Computational replacement series for a 93-residue minibinder against the *Listeria* IrrE N-terminal-like domain-containing protein

The target was the IrrE N-terminal-like domain-containing protein from *Listeria*, of which the sequence below may be a single domain.

Target sequence: MWVKKEVADLINKHGTNEPVELCDILGILLISWDMHEDMNGIYKYLRRNKLIYYNNRLPEHRVRFVIAHELAHAILHPNSNAAYLRNTSWTMLSKAEKQAHEFATYLLIHGINRSDYETKKNLLRAIGIPMEMERFI

Starting binder sequence: KRFIRINIIQNSSVDDSILFPLVDYLVQALAKGKFDKEFIKSLEDFVDEYEDLKFDLDIDVYIADEGKDKLSVKRNIKNAKEFLDFVKEFNKQ

Computed backbone of the complex, before any changes:
């Protein structure tokens, strides 16, 4: 899967899978905003600047996934704007949003020994990845 | 290299989507560093679009340059003029 390869290449190049550290390395600007409850985050490309807005009302473990999701847009869809909305069903998601979910999941589970967890759901819960991402692991 | 963090709290009831362009401009200004005449004109033209809008934002900007002093600036911004003045604080000489 090409998304998984892109994640592996990114981590190998920069030596980290932490979304905030990658943003710092790549010059991506992080904006914390107490957004409306329907919105998780936004990726914007504006005058050659890559911007990630994330909803600071979310629990910290969820914010980490949101930043990873928006980082995916910075890597995979760099010239497009994108919004990550809460409670969107899988079938309603665009291809780009599905790819961003996939990217974020692979990024955050990188280097995790899956045998350390009894179930896939336990792994997702421990790392702070939404349960809907079980489809990728 | 440069690390920038921005934290926004809205204390008013304006739709966030109306206010995002303000923060977009702040980010552009921070990335630019030194403002040329073209950028200053675009900022002033943009702020005119917000002339009558009342809002209330707490904006915290944290900047850390590798090998340089850290800068932390916190402001409460309630209108376009205050926003313009705030953005201009970041113009490097």
């Amino acid at each position: 899967m090409w998304v998984k390869k892109e994640v592996a290449d990114l981590i190998n190049k920069h030596g980290t899978n932490e979304p905030v550290e990658l943003c710092d390395i790549l010059g991506i600007l992080l904006i914390s905003w107490d957004m409306h409850e329907d919105m998780n985050g936004i990726y914007k490309y504006l005058r050659r600047n890559k911007l990630i807005y994330y909803n600071n009302r979310l629990p910290e473990h969820r914010v980490r996934f949101v930043i990873a999701h928006e980082l995916a847009h910075a890597i995979l869809h760099p010239n497009s704007n994108a919004a990550y909305l809460r409670n969107t069903s899988w079938t309603m998601l665009s291809k780009a949003e599905k790819q961003a979910h996939e990217f974020a999941t692979y990024l955050l589970i990188h280097g995790i020994n899956r045998s350390d967890y009894e179930t896939k759901k336990n792994l997702l819960r421990a790392i702070g990845i939404p349960m809907e991402m079980e489809r990728f692991i | 290299k440069r690390f920038i963090r921005i934290n926004i709290i809205q204390n008013s009831s304006v739709d966030d989507s109306i206010l995002f362009p303000l923060v977009d401009y702040l980010v552009q200004a921070l990335a630019k560093g030194k403002f040329d005449k073209e950028f200053i004109k675009s900022l002033e033209d943009f702020v005119d679009e917000y002339e009558d809008l009342k809002f209330d934002l707490d904006i915290d900007v944290y900047i850390a340059d590798e090998g340089k002093d850290k800068l932390s600036v916190k402001r409460n911004i309630k209108n376009a003029k205050e926003f313009l003045d705030f953005v201009k604080e970041f113009n490097k000489q």

All structures were modelled, and whether a replacement strengthened, weakened or preserved binding was likewise judged by computation, not by measurement.

1. The first mutant, D16A/L19Y/Y25L, altered three positions on the binder's first helix. Asp16 had hydrogen-bonded to the target's Trp33 and to the backbone of its His36, Leu19 had lain against Trp33, and Tyr25 had made only marginal contact with Arg47. The mutant ranked far worse than the starting design, which remained the running best. The model settled on no reliable arrangement, so no new contacts could be read. Loss of the Asp16 hydrogen bonds may have contributed, but the three effects could not be separated.

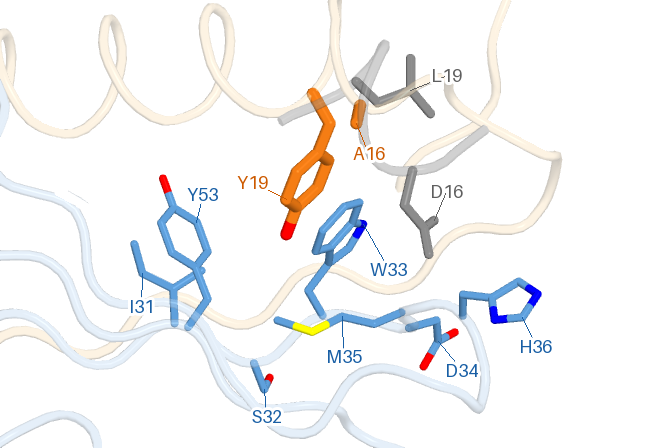
Close-up of D16A and L19Y, with the old side chains in gray, the new ones in orange and target residues, including Trp33, His36 and Tyr53, in blue. In every panel, a dashed line is a polar contact in that particular model; the text follows the consensus of the predictions, so the two can differ.

2. D16P changed only Asp16, the helix 1 residue that hydrogen-bonded to the target's Trp33 and to the backbone of His36. The mutant was predicted to impair binding, and the starting design was kept. Pro16 still rested against Trp33, but both hydrogen bonds were gone, as was the contact between the binder's Ile9 and the target's Asp34. A likely reason is that proline's side chain cannot hydrogen-bond as aspartate's can.

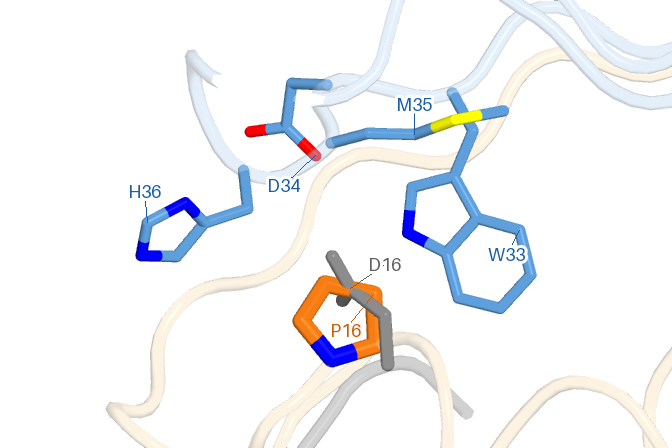
Close-up of D16P, with the target's Trp33, Asp34, Met35 and His36.

3. I6L/V23S/V27I combined one strand replacement with two on helix 1. Ile6 had paired through its backbone with the target's Leu30 and Ser32 while its side chain covered Ile31. Val23 had touched Trp33 and Tyr53, and Val27 had met Leu29, Ile31 and Leu51. This mutant ranked far worse, leaving the running best unchanged. Its pose was too uncertain to show what replaced those contacts. Serine's polarity may have suited the nonpolar surroundings of position 23 poorly, though the blame could not be assigned.

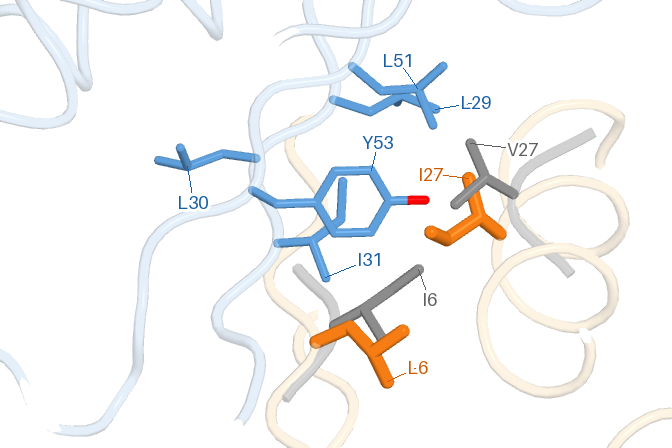
Close-up of V27I and I6L, with the target's Leu29, Leu30, Ile31, Leu51 and Tyr53.

4. In N7I/D16E/V27T, the strand residue Asn7 had hydrogen-bonded to the target's Ser32 and Asn56. Asp16 had bonded to Trp33 and the His36 backbone, and Val27 had packed against Leu29, Ile31 and Leu51. Binding was predicted to be impaired by a large margin, so none of the three replacements was carried forward. No dependable pose emerged. Isoleucine cannot reproduce asparagine's side-chain hydrogen bonds, which is one plausible cost among three simultaneous changes.

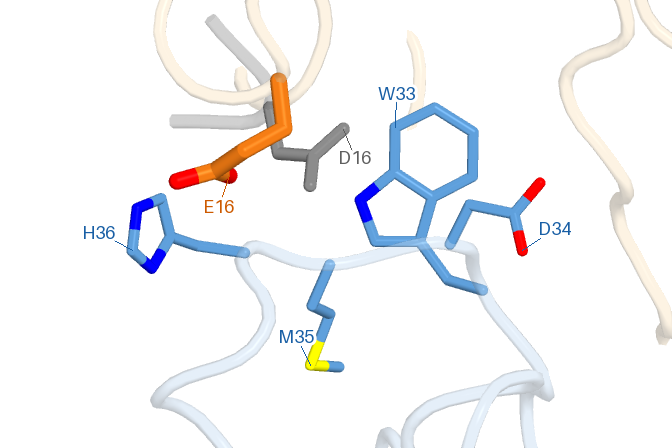
Close-up of D16E, with the target's Trp33, Asp34, Met35 and His36.

5. I8V shortened a side chain in the middle of strand 1. Ile8 had paired through its backbone with the target's Ser32 and Asp34, and its side chain had lain against Trp33. The mutant ranked better and became the running best, with Val8 carried forward. Val8 kept every one of those contacts, while the binder's Tyr25 gained a hydrogen bond to the target's Arg47. Valine is a slightly smaller nonpolar residue and evidently still suited Trp33, but the contacts alone did not fully explain the gain.

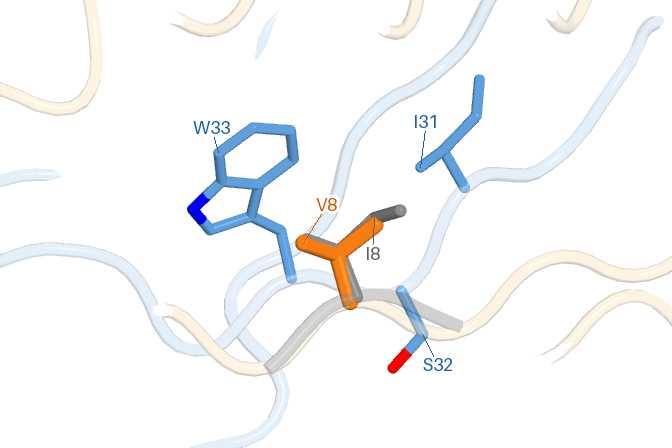
Close-up of I8V, with the target's Ile31, Ser32 and Trp33.

6. D16P was then modelled again, now alongside Val8. Asp16 still hydrogen-bonded to the target's Trp33 and to the backbone of His36. The mutant ranked far worse, and the I8V design stayed in place. Pro16 touched His36 but no longer reached Trp33. As before, the lost side-chain hydrogen bonds offered the simplest explanation.

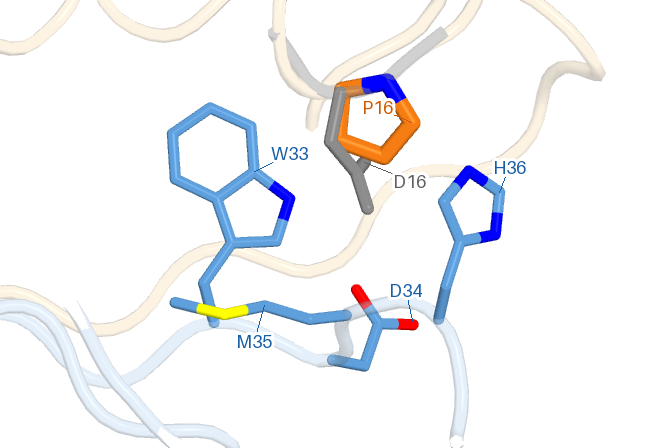
Close-up of D16P in the Val8 background, with the target's Trp33, Asp34, Met35 and His36.

7. Q10K lay at the end of strand 1, where Gln10 had formed a hydrogen bond through its own backbone to the target's Asp34. The mutant was predicted to impair binding, and Gln10 was retained. The Lys10 side chain now bonded to the backbone of Asp34, and Ile4 and Ile6 gained backbone pairing with Leu30. However, Val8 lost its backbone pairing with Asp34, Asn7 its packing on Ser32, and Lys1 its hydrogen bond to the backbone of the target's Asp24. These losses may have outweighed the gains.

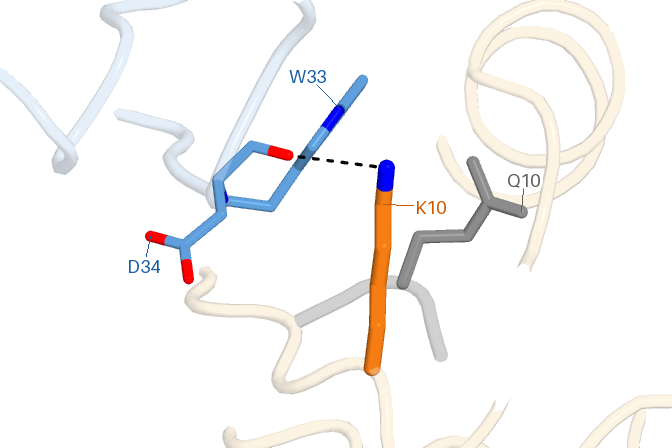
Close-up of Q10K, with the target's Trp33 and Asp34.

8. R5E/Q10M/V23E began with Arg5, the strand residue in a salt bridge with the target's Asp24. Gln10 had bonded through its backbone to Asp34, and Val23, on helix 1, had packed on Ile31, Trp33 and Tyr53. The outcome was far worse ranking, with no change to the running best. No trustworthy pose was obtained. Glu5 would place a negative charge near the target's negative Asp24, and Glu23 a charge among largely nonpolar neighbours; either could have hurt.

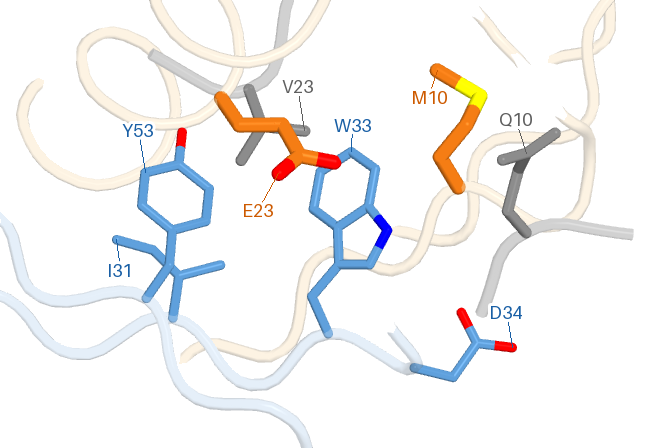
Close-up of V23E and Q10M laid onto the earlier design's pose, with the target's Ile31, Trp33, Asp34 and Tyr53.

9. K1L/I6Q/V27W touched the N-terminus, strand 1 and helix 1. Lys1 had hydrogen-bonded to the backbone of the target's Asp24, Ile6 had covered Ile31 and paired with Ser32, and Val27 had sat against Leu29, Ile31 and Leu51. Predicted binding was greatly impaired, so all three residues were kept as they were. The modelled interface was not resolved with confidence. Tryptophan is much bulkier than valine and may not have fitted, while Gln6 put a polar group opposite Ile31.

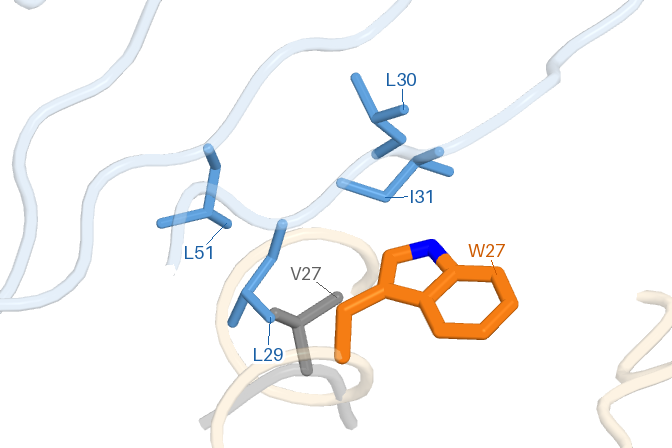
Close-up of V27W laid onto the earlier design's pose, with the target's Leu29, Leu30, Ile31 and Leu51.

10. K1H/F3R/V27A revisited two of those sites and added Phe3, a strand residue packed on the target's Asp24. Lys1 had bonded to the backbone of that same Asp24, and Val27 had contacted Leu29, Ile31 and Leu51. The mutant was predicted to improve binding, and all three replacements joined Val8 in the running best. His1 rested on Asp24 and Ile25, Arg3 stayed against Asp24, and Ala27 kept only Leu51. Ile6 regained backbone pairing with Leu30, while Gln28 lost Leu46. Arginine's positive charge beside Asp24 was a plausible benefit, but no single replacement could be credited.

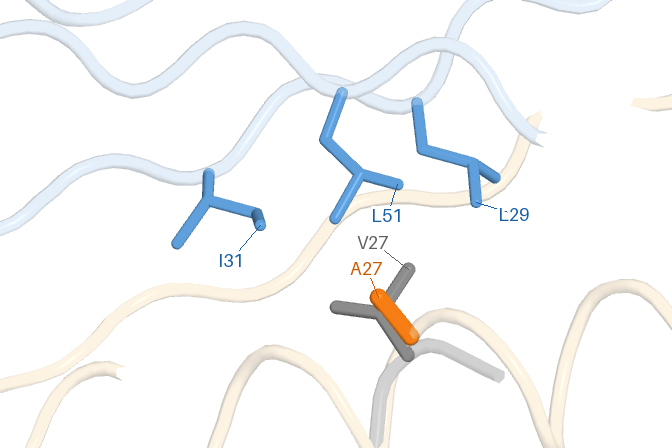
Close-up of V27A, with the target's Leu29, Ile31 and Leu51.

11. I9T/L19K/Q28R replaced Ile9, which had packed on the target's Asp34 from strand 1, together with two helix 1 residues: Leu19, against Trp33, and Gln28, against Arg47. The mutant ranked far worse and was set aside. Its pose could not be trusted. Arg28 would bring a positive charge towards the positive Arg47, a possible source of repulsion, although the other two changes confounded the result.

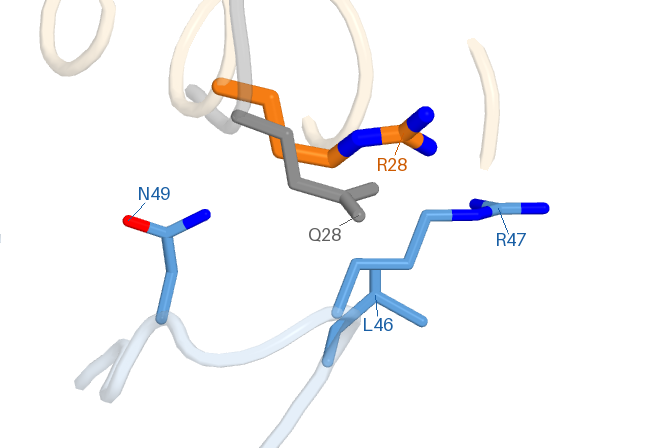
Close-up of Q28R, with the target's Leu46, Arg47 and Asn49.

12. I9T/F20M/Y25F again altered Ile9, this time with two aromatic helix residues. Phe20 had packed on the target's Trp33, Met35, Ile42 and Tyr53, and Tyr25 had hydrogen-bonded to Arg47. Predicted binding was essentially unchanged, and the running best was retained. Thr9 scarcely met Asp34 and Phe25 only grazed Arg47. Met20 lost Met35 but reached Lys44, keeping Trp33, Ile42 and Tyr53. Methionine, also large and nonpolar, may have substituted adequately for phenylalanine there.

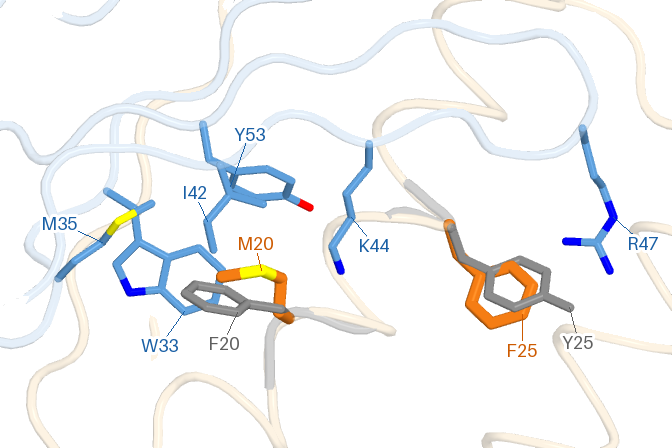
Close-up of F20M and Y25F, with the target's Trp33, Met35, Ile42, Lys44, Arg47 and Tyr53.

13. I9K tested position 9 alone, where Ile9 packed on the target's Asp34. The mutant ranked about level with the running best, which was not replaced. Lys9 remained against Asp34. Its positive charge near that acidic residue may have compensated for the loss of a nonpolar side chain.

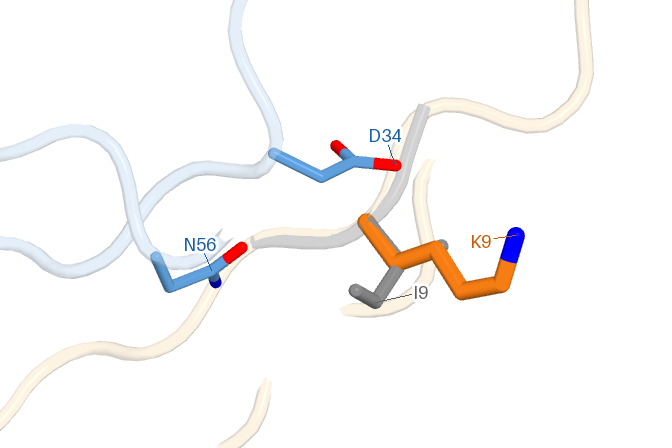
Close-up of I9K, with the target's Asp34 and Asn56.

14. R3D/D24Q/F39L included two charged positions. Arg3 had packed on the target's Asp24. The binder's own Asp24, on helix 1, had formed a salt bridge with Lys44, hydrogen-bonded to Tyr53 and packed on Leu46 and Leu51. Phe39, on helix 2, had no steady target contact. The mutant ranked far worse, and the running best stood. No firm pose was available to inspect. Gln24 is uncharged and could not maintain the salt bridge, while Asp3 would face a like charge; both were reasonable suspects.

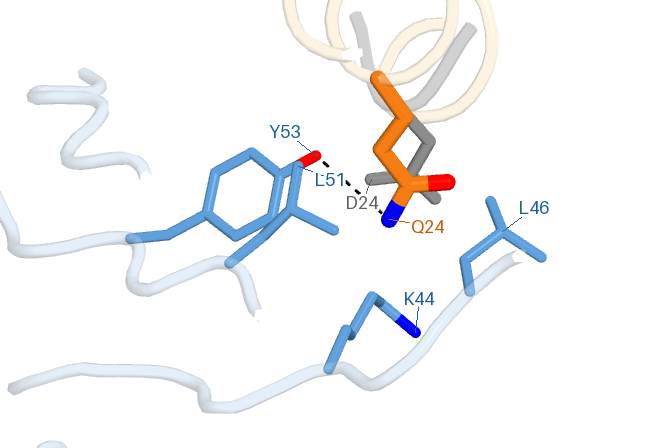
Close-up of D24Q, with the target's Lys44, Leu46, Leu51 and Tyr53.

15. D16P was modelled a third time, in the background carrying His1, Arg3, Val8 and Ala27. Here Asp16 hydrogen-bonded to the target's Trp33 and packed on it. The replacement was predicted to impair binding, and Asp16 was kept. Pro16 still packed on Trp33 but lacked the hydrogen bond, and the binder's Phe20 lost contact with Met35. The missing polar contact was again the likeliest cause.

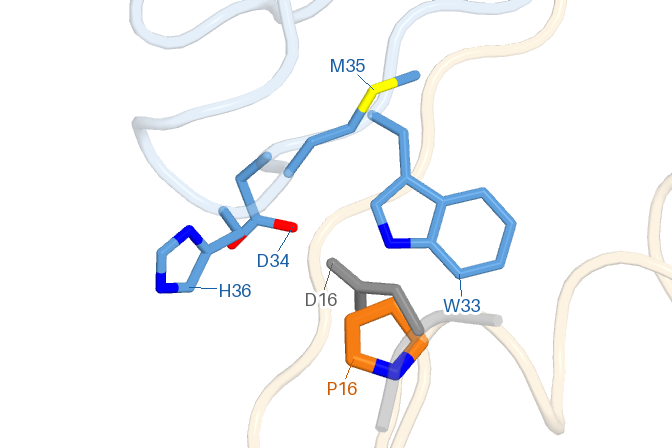
Close-up of D16P in the His1, Arg3, Val8 and Ala27 background, with the target's Trp33, Asp34, Met35 and His36.

16. N7T/D16Y/F39W replaced Asn7, bonded to the target's Ser32 and Asn56, Asp16, bonded to Trp33, and Phe39, which lacked a steady partner. The mutant ranked far worse despite a readable set of contacts, and nothing was carried forward. Tyr16 spread over Trp33, Met35 and His36, Trp39 reached Arg47, and Thr7 packed on Ser32. The hydrogen bonds of Asn7 and Asp16 were lost, suggesting that added aromatic packing did not make up for them.

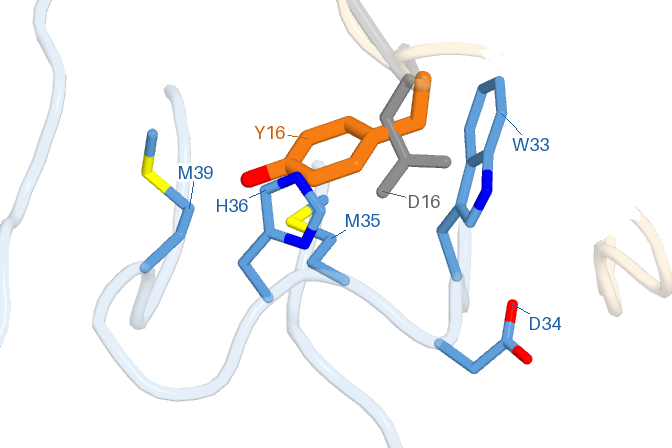
Close-up of D16Y, with the target's Trp33, Asp34, Met35, His36 and Met39.

17. V8L/F20Y/D24M changed Val8, paired with the target's Ser32 and Asp34 and packed on Trp33; Phe20, set among Trp33, Met35, Ile42 and Tyr53; and the binder's Asp24, joined to Lys44 and Tyr53. Binding was predicted to be severely impaired, and the running best was kept. Leu8 lost its strand pairing, and Arg5 lost its salt bridge with the target's Asp24. Met24 packed on Leu46, Arg47 and Leu51 but, being uncharged, could not hold the salt bridge to Lys44, a probable part of the cost.

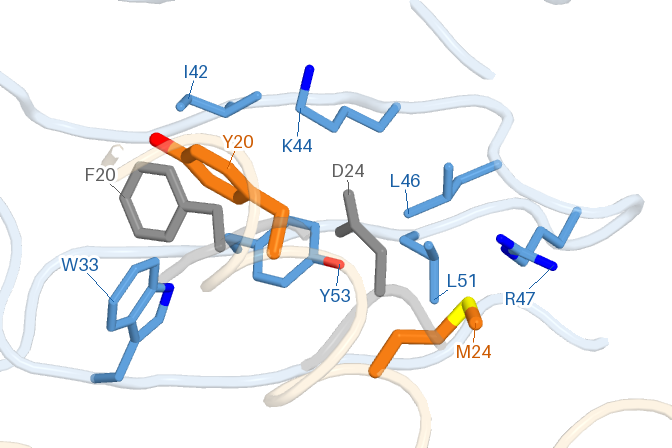
Close-up of F20Y and D24M, with the target's Trp33, Ile42, Lys44, Leu46, Arg47, Leu51 and Tyr53.

The overall best was therefore the design carrying K1H/F3R/I8V/V27A, which ranked far better than the starting design.

Best binder sequence: HRRIRINVIQNSSVDDSILFPLVDYLAQALAKGKFDKEFIKSLEDFVDEYEDLKFDLDIDVYIADEGKDKLSVKRNIKNAKEFLDFVKEFNKQ

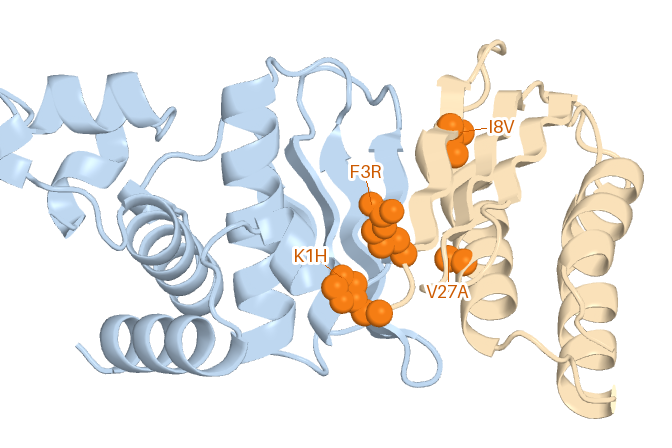
The whole complex, with the target in pale blue, the binder in pale orange and the side chains that differ from the start as orange spheres.

Taken together, the predictions favored a binder whose first strand paired with the target's Leu30, Ser32 and Asp34 through the backbones of Ile6 and Val8, with compact nonpolar side chains facing Ile31 and Trp33. Asn7 supplied hydrogen bonds to Ser32 and Asn56. Near the target's acidic Asp24, positive Arg3 and Arg5 appeared suitable; acidic replacements at either site occurred only in mutants that ranked far worse.

On helix 1, Asp16 was the best-supported requirement: proline alone ranked worse in all three backgrounds, and no group containing another replacement there succeeded. The binder's Asp24 matched the target's Lys44 and Tyr53, and its uncharged substitutes appeared only in failed groups. Large nonpolar residues suited position 20, and nonpolar ones positions 19 and 23. Ala27 belonged to an improved group, whereas threonine, isoleucine and tryptophan there did not, so a small residue is a tentative preference. Position 9 was more forgiving, since lysine alone preserved predicted binding, while Q10K alone impaired it. The predictions thus advise against giving up the polar contacts of Asp16, placing acids beside the target's Asp24, or disturbing the strand pairing; where replacements were made together, these lessons remain provisional.